Designing a minibinder for the strand edge of a peroxiredoxin

A glutamate projects from a helix of the Thermosporothrix peroxiredoxin, and an arginine, a serine and a phenylalanine of our 64-residue minibinder gather around it. It belongs to a row of glutamates that runs beside an exposed strand of the target. The structures here are models, and every effect on binding comes from a calculation on the interface rather than from a measurement.

Target sequence: MANEISVHATLDGKMRFQAETGSGFTLSMDAAPESGGENSAPRPTEVMLASLAGCTGITLVSILRKQRQEITSYELHLRSERTSAPGTYTTITVEHVLSGPTLTLARVERALELAEQHCTVGILLGKALEIKHTVRLVEHA

Starting binder: VEKPLRYARDENGNLIVYIYVRKRERRFKDGRRSTIEAYGEIRIPNATEEEAREVVRRYRRRFQ

In silico complex, binder last:
Amino acid sequence: MANEISVHATLDGKMRFQAETGSGFTLSMDAAPESGGENSAPRPTEVMLASLAGCTGITLVSILRKQRQEITSYELHLRSERTSAPGTYTTITVEHVLSGPTLTLARVERALELAEQHCTVGILLGKALEIKHTVRLVEHA
Amino acid sequence: VEKPLRYARDENGNLIVYIYVRKRERRFKDGRRSTIEAYGEIRIPNATEEEAREVVRRYRRRFQ
Repeated sequence: MANEISVHATLDGKMRFQAETGSGFTLSMDAAPESGGENSAPRPTEVMLASLAGCTGITLVSILRKQRQEITSYELHLRSERTSAPGTYTTITVEHVLSGPTLTLARVERALELAEQHCTVGILLGKALEIKHTVRLVEHA
Repeated sequence: VEKPLRYARDENGNLIVYIYVRKRERRFKDGRRSTIEAYGEIRIPNATEEEAREVVRRYRRRFQ
């Protein structure tokens, strides 16, 4: 199918999994030692956050560049805390730290609002939990 | 309308000015919440807080 995505994952350690993506790349996941893993790779939950960072970041960059904005630097910092019972995540915070000669906060905010409507990972996660964004525009005087 | 300013210094002596600008909340048609908070940050070498006010005014449009 033209729009299918795929992953093939294999247990290759005590609790370690190696995943091969349909796009031709690999990544690994493992559990913490207190959960029976070997701490040899990121946790699945960390991969979840990384996926959101990538999806949001790529979408925002695409929109800003279409609007002819120049981005000098862009970092994302994501955090989430697990509730105690049931153990799940209720909020993810995403901090966007940007600089660029033509950026303004208003331009970034509007582009981020648009990105929220097109980032498929964020759309899915946002149905199950709250995603809060912070935009910080950095100037070097 | 003046925005709150906060100041810090880094290890190199740069004055860092943090400018809270706004918080916006909305709901999308699919029920998801959108929350975006916006901040400015200006890094100014070897500046006093008084000198920073002039610099903040120069960058005001960037943070609107």

Residues numbered up to 64 below are the binder's, and those from 100 upward are the target's. The binder's third strand pairs, backbone to backbone, with the target from His133 to Ala141. Its second strand faces the helix bearing Glu109, Glu113 and that central glutamate, Glu116, while its own helix ends near Leu105 and Glu139. Each candidate is made from the best design so far and compared with it.

1. Problem: What does Y39H, a smaller ring in the middle of the third strand, do to the starting design? Solution: Predicted binding is stronger, and the mutation is carried forward. Tyr39 lies against the target's Thr134 and Arg136. His39 gives up Thr134 but keeps Arg136 and the backbone hydrogen bonds to Val135 and Leu137. The smaller ring may sit more comfortably here, though the contacts do not clearly explain the gain.

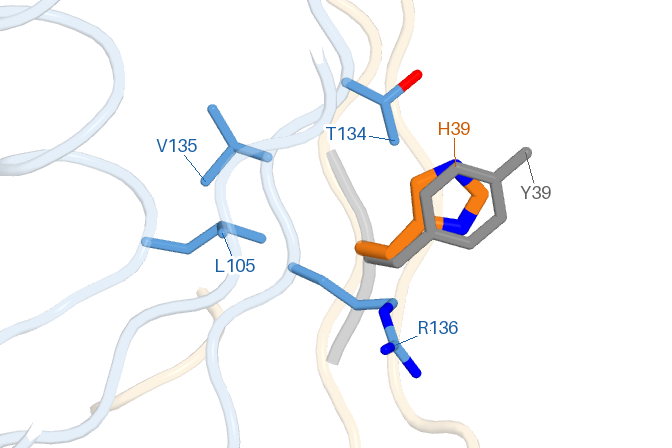
Y39H, with the old side chain in gray, the new one in orange, and target residues including Thr134, Val135 and Arg136 in blue. The close-ups each come from a single predicted structure, whose polar contacts are dashed; the discussion ignores those that don't recur across predictions.

2. Problem: How does the binder fare with R24M/E41H, on its second and third strands? Solution: It is a poorer predicted binder. Met24 cannot replace the salt bridge from Arg24 to Glu113, and His41 offers Arg136 a hydrogen bond and packing where Glu41 offers an opposite charge. Either lost charge pair could account for the decline.

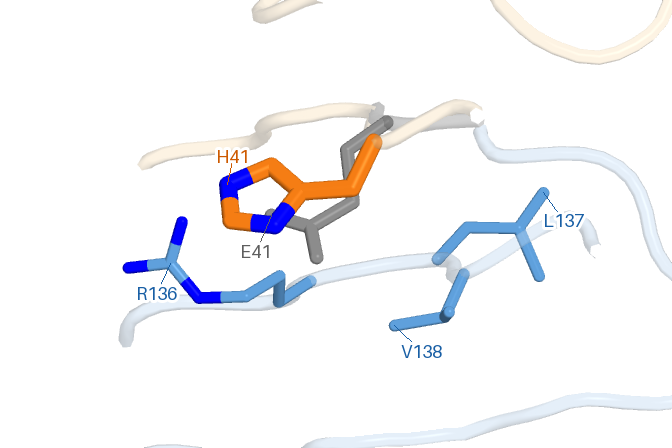
E41H beside the target's Arg136, Leu137 and Val138.

3. Problem: What follows from R43F/P45G, at the end of the third strand and in the loop beyond? Solution: Predicted binding is weaker. Phe43 removes a positive charge near the target's Arg136, keeps the backbone pairing and adds contact with His140, while Gly45 loses the proline's faint touch on Ala141. These contacts hardly explain a loss; perhaps glycine loosens the loop.

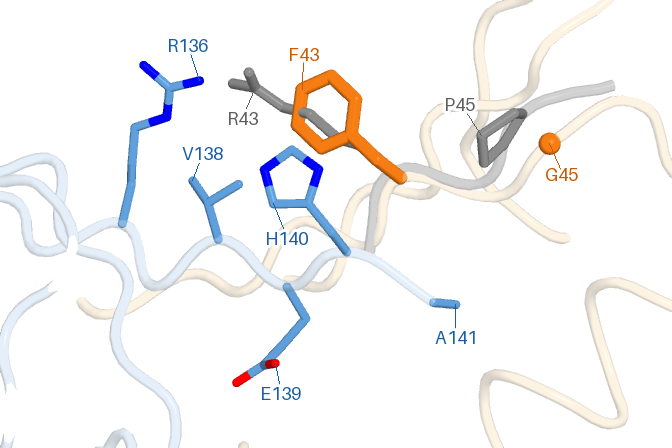
R43F/P45G with the target's Arg136, Val138, His140 and Ala141.

4. Problem: Suppose the third strand takes R33N/A38R, losing an arginine in one place and gaining one in another. What happens? Solution: Predicted binding is much weaker. Ala38 nestles against Leu105 and Glu109, and Arg38 adds a hydrogen bond to the former's backbone and a salt bridge to the latter. However, the binder's Glu41 loses its bridge to Arg136. Position 33 only grazes the target either way, so fitting in the long, charged Arg38 may be the cost, although the mutations are not separated.

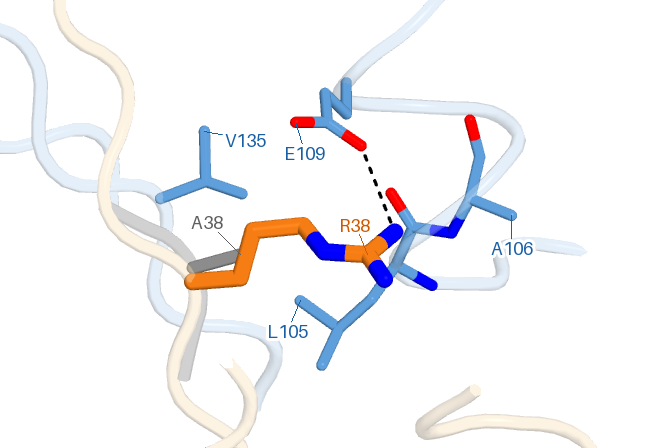
A38R among the target's Leu105, Ala106, Glu109 and Val135.

5. Problem: What is the effect of F28V/P45A, in the second strand and the loop after the third? Solution: This is a far poorer predicted binder. Phe28 rests on Glu116, which valine scarcely reaches, and the binder's Arg32 loses contact with Lys127. Position 45 stays marginal to the interface. The missing ring seems the likelier cause, but losing the proline's stiffness could contribute.

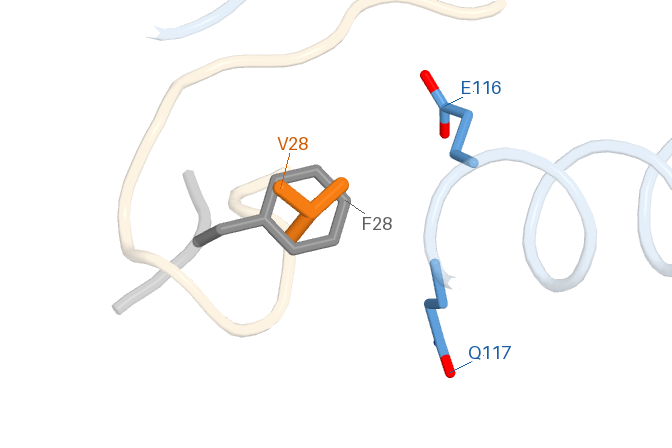
F28V opposite the target's Glu116 and Gln117.

6. Problem: E41F/R62M puts hydrophobic side chains in the third strand and the helix. How does the design respond? Solution: Predicted binding is much weaker, and the model cannot place the binder reliably, so there are no new contacts to interpret. In the best design so far, Glu41 forms a salt bridge with Arg136 and Arg62 with Glu139. Neither replacement can do this, which may explain the result.

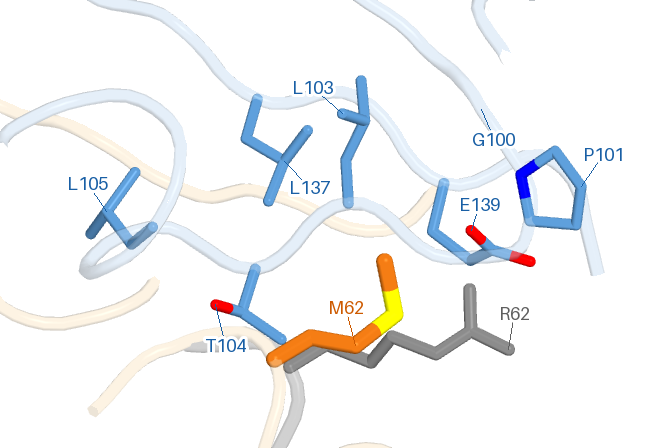
R62M near the target's Pro101, Leu105 and Glu139.

7. Problem: What does A38L, a larger nonpolar side chain on the third strand, bring? Solution: Predicted binding is about the same, so Ala38 stays. Leucine keeps the contacts with Leu105 and Glu109 and also reaches Val135. There is evidently room here, which suggests that bulk alone does not explain candidate 4.

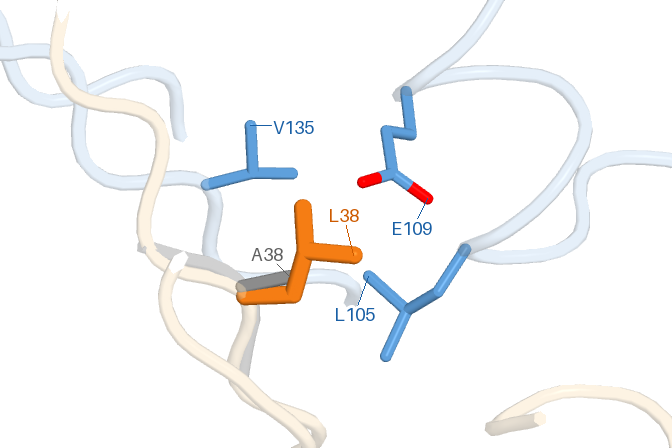
A38L with the target's Leu105, Glu109 and Val135.

8. Problem: And F63Q, which exchanges a ring for an amide at the end of the binder's helix? Solution: Predicted binding hardly changes, and the mutation is not kept. Phe63 lies against Leu137 and Glu139, whereas Gln63 only brushes Leu105. The ring may contribute little, or new contacts, such as a salt bridge from Arg24 to Glu109, may compensate.

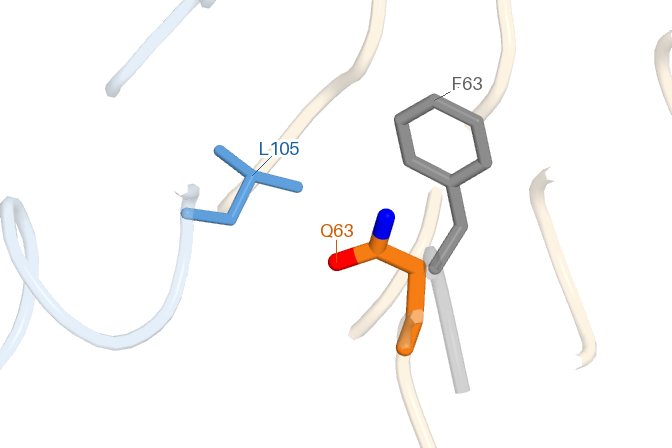
F63Q near the target's Leu105, with the old binder laid onto the new pose.

9. Problem: Where does S34G/E37Q, with both mutations in the third strand, leave us? Solution: With a much poorer predicted binder. Gly34 has no hydroxyl to make the serine's hydrogen bond to Glu116, while Gln37 preserves the backbone bonds to His133 and Val135. The Arg24 bridge to Glu113 and the Thr35 contact with Lys132 also disappear. A lost hydrogen bond and a floppier strand are plausible causes, as is removing the charge at position 37.

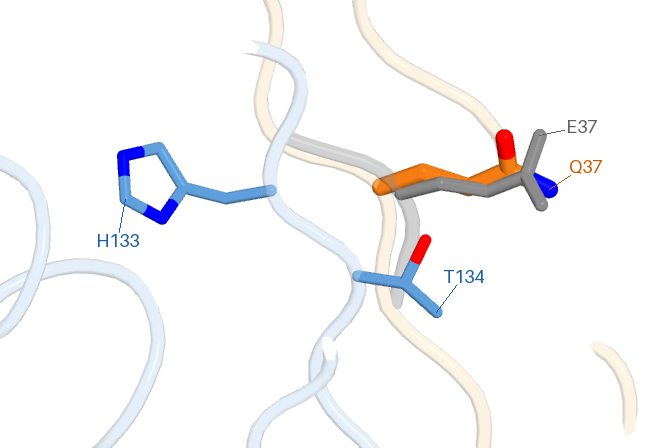
E37Q alongside the target's His133 and Thr134.

10. Problem: I36K places a positive charge on the third strand. What do we expect? Solution: Predicted binding is weaker. Ile36 sits against Leu112 and Glu113; lysine keeps Leu112, trades Glu113 for His133 and forms a salt bridge with Glu116. That bridge apparently does not repay the loss of a branched, hydrophobic residue well suited to a strand.

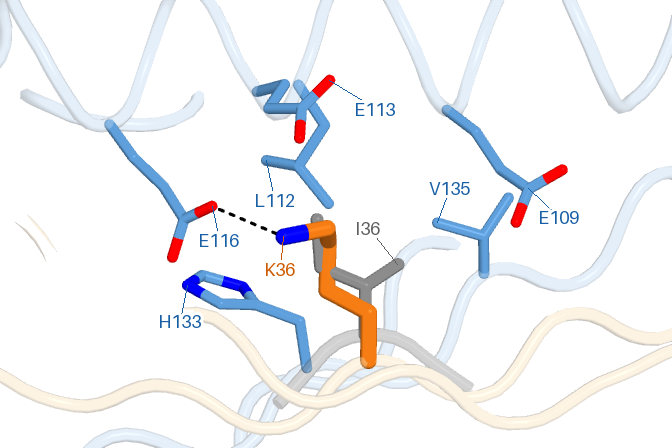
I36K amid the target's Leu112, Glu113, Glu116 and His133.

11. Problem: What comes of R22Y on the second strand? Solution: The candidate is a far poorer predicted binder. Arg22 forms a salt bridge with Glu109. Tyrosine still touches that glutamate and hydrogen bonds to it, but carries no charge. Since the mutation comes alone, it argues that this acidic part of the target favors a positive partner.

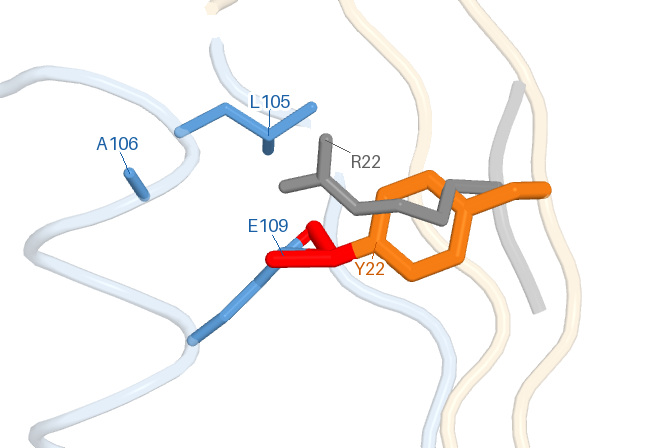
R22Y facing the target's Leu105, Ala106 and Glu109.

12. Problem: How does R26Q/G40A, on the second and third strands, compare? Solution: Predicted binding is much weaker. Both before and after, position 26 only skims Glu113, and position 40 only skims Leu105 and Leu137, so direct contacts explain little. Less positive charge beside the acidic helix may matter, as may the accompanying loss of the Glu41 bridge to Arg136.

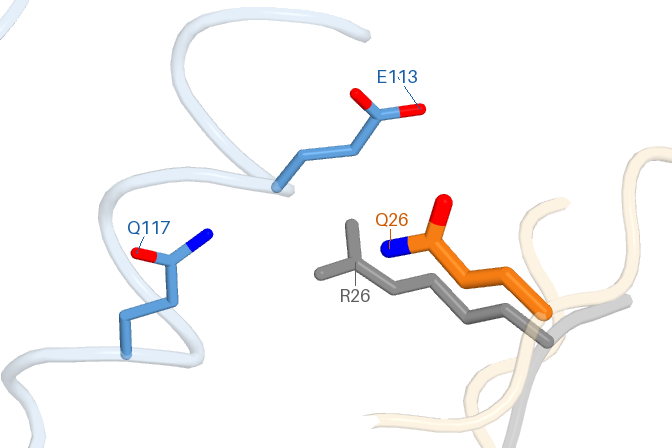
R26Q near the target's Glu113 and Gln117.

13. Problem: What if R32E reverses a charge near the start of the third strand? Solution: Predicted binding becomes far weaker. Arg32 hydrogen bonds to the backbone of Glu116 and stretches across Ile123, Gly126 and Lys127. Glutamate retains only Gly126 and Lys127. It is shorter, cannot donate that hydrogen bond and brings negative charge toward an acidic helix, all of which probably count against it.

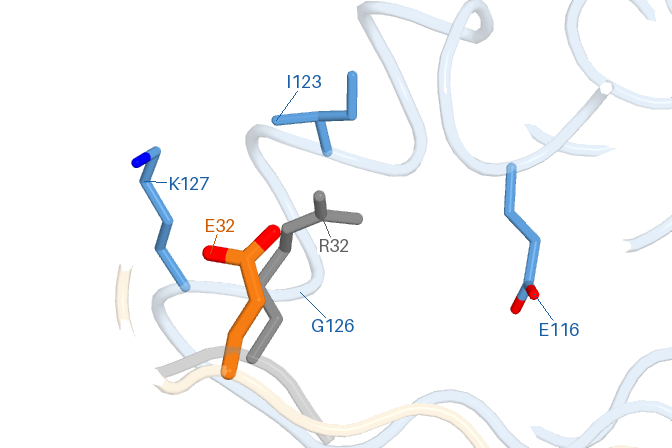
R32E with the target's Glu116, Ile123, Gly126 and Lys127.

14. Problem: How does R62H, in the binder's helix, turn out? Solution: Predicted binding is essentially unchanged, and Arg62 remains. Histidine gives up the arginine's hold on Pro101 and its salt bridge with Glu139, but hydrogen bonds to that glutamate and keeps the backbone bond to Leu105. A polar partner for Glu139 appears to be enough.

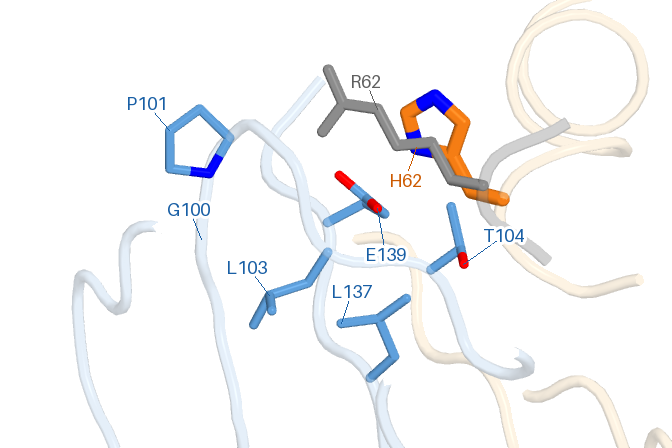
R62H beside the target's Gly100, Pro101, Leu103 and Glu139.

15. Problem: G40F/A52G adds a ring to the third strand and removes a methyl group from the helix. What is the result? Solution: This is a better predicted binder, and both mutations join Y39H in the best design so far. Gly40 makes only glancing contact, whereas Phe40 settles against Leu137 and Glu139, and the binder's Phe63 shifts from Leu137 to Leu105. Position 52 has no lasting contact with the target, so the new packing is the likelier source of the gain, though no candidate isolates it.

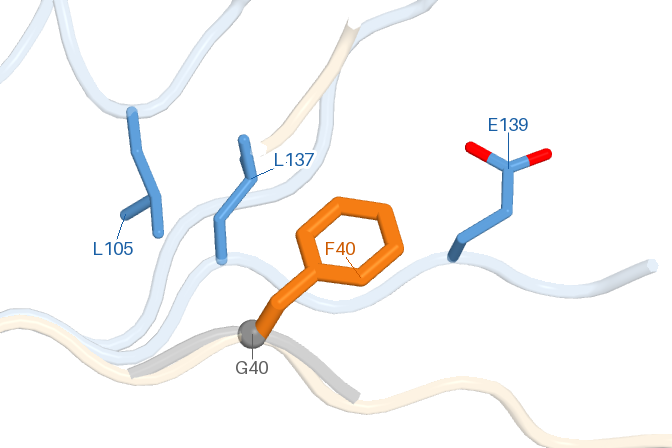
G40F with the target's Leu105, Leu137 and Glu139.

16. Problem: What does F28G/F63R do, in the second strand and the helix? Solution: Predicted binding is much weaker. Phe28 leans on Glu116 and Phe63 on Leu105, and neither replacement holds any consistent contact. Since F63Q is tolerated on an earlier design and both candidates lacking Phe28 fall sharply, suspicion rests on position 28, although arginine may also suit position 63 badly.

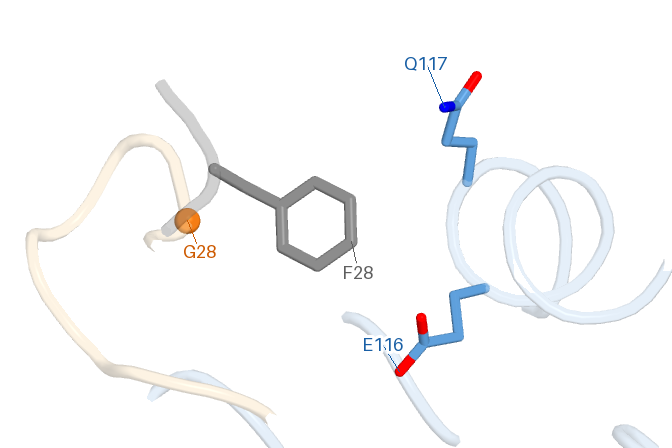
F28G opposite the target's Glu116 and Gln117.

17. Problem: What about R33K/Y59H, in the third strand and the helix? Solution: Predicted binding stays about level, and neither mutation is kept. Lys33 makes fuller contact with Glu130 than arginine does, while His59 keeps the tyrosine's contact with Glu139 and loses Ala141. Either both changes are mild or their effects cancel.

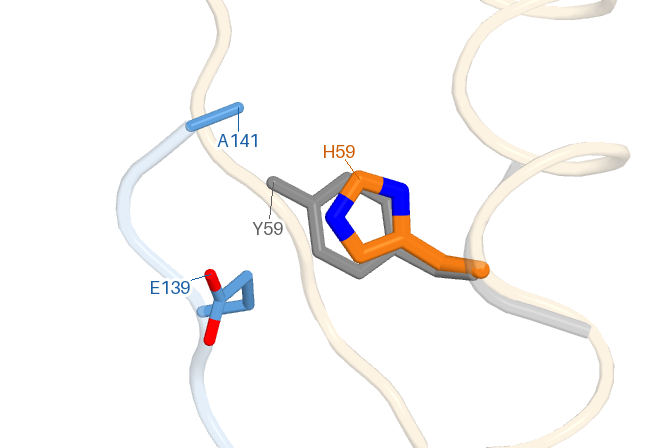
Y59H next to the target's Glu139 and Ala141.

18. Problem: How does the third strand take R33Y/E37D? Solution: The design is a poorer predicted binder. Tyr33 gains packing against Glu130 and Asp37 keeps the backbone pairing, but Thr35 leaves Lys132 and Arg26 switches its salt bridge from Glu113 to Glu116. Aspartate's low preference for strands may contribute, as may the charge lost at position 33.

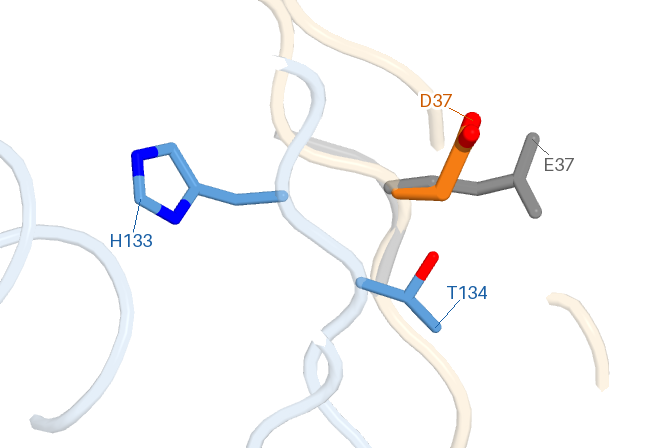
E37D alongside the target's His133 and Thr134.

19. Problem: What happens with R32H, near the start of the third strand? Solution: Predicted binding is weaker. Histidine keeps Gly126 but loses Ile123, Lys127 and the hydrogen bond to the Glu116 backbone, and the binder's Phe28 slips off Glu116. A new backbone bond from Thr35 to Ile131 does not make up for this. Together with R32E, the result suggests that arginine's reach and hydrogen bonding matter here.

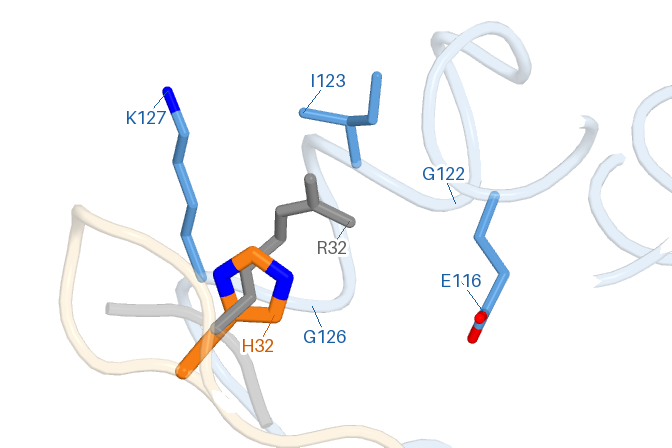
R32H among the target's Glu116, Ile123, Gly126 and Lys127.

The best design overall is candidate 15, which carries Y39H/G40F/A52G. It is a far better predicted binder than the starting design, and its interface is modelled with confidence.

Final binder: VEKPLRYARDENGNLIVYIYVRKRERRFKDGRRSTIEAHFEIRIPNATEEEGREVVRRYRRRFQ

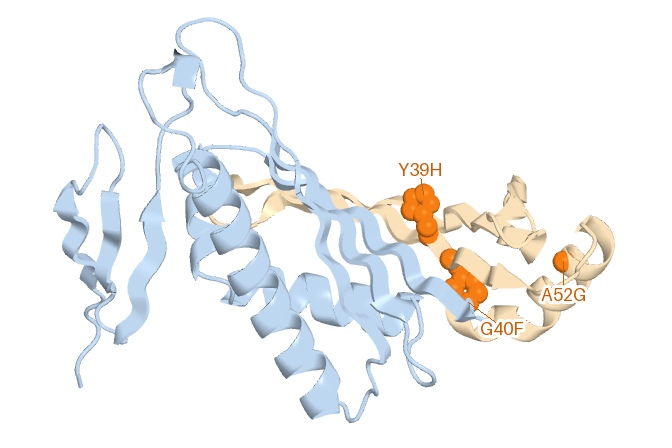
The whole final complex, with the target in pale blue, the binder in pale orange and the side chains changed by Y39H/G40F/A52G as orange spheres.

What, then, does this target want? The predictions favor a binder strand that pairs with the target's backbone from His133 to Ala141, through positions 35, 37, 39, 41 and 43. Along it they favor hydrophobic Ile36, histidine over tyrosine at 39 and, probably, a large ring at 40 against Leu137 and Glu139. Alanine and leucine serve equally at 38. Toward the acidic helix, the clearest preferences are Arg22 for Glu109 and Arg32 for the backbone of Glu116 and the residues beyond it. Paired mutations suggest, less firmly, keeping Phe28 and Ser34 around Glu116, Arg26 near Glu113, Glu37 within the strand and Glu41 opposite Arg136. The binder's helix seems more forgiving, accepting histidine at 62 or glutamine at 63.

The predictions disfavor replacing Arg22 or Arg32, putting lysine at 36 and, with less certainty, shrinking Phe28, putting arginine at 38 or exchanging charge pairs for hydrophobic side chains. They also advise against judging a mutation by its new contacts alone, since several candidates gain a salt bridge and are still poorer predicted binders.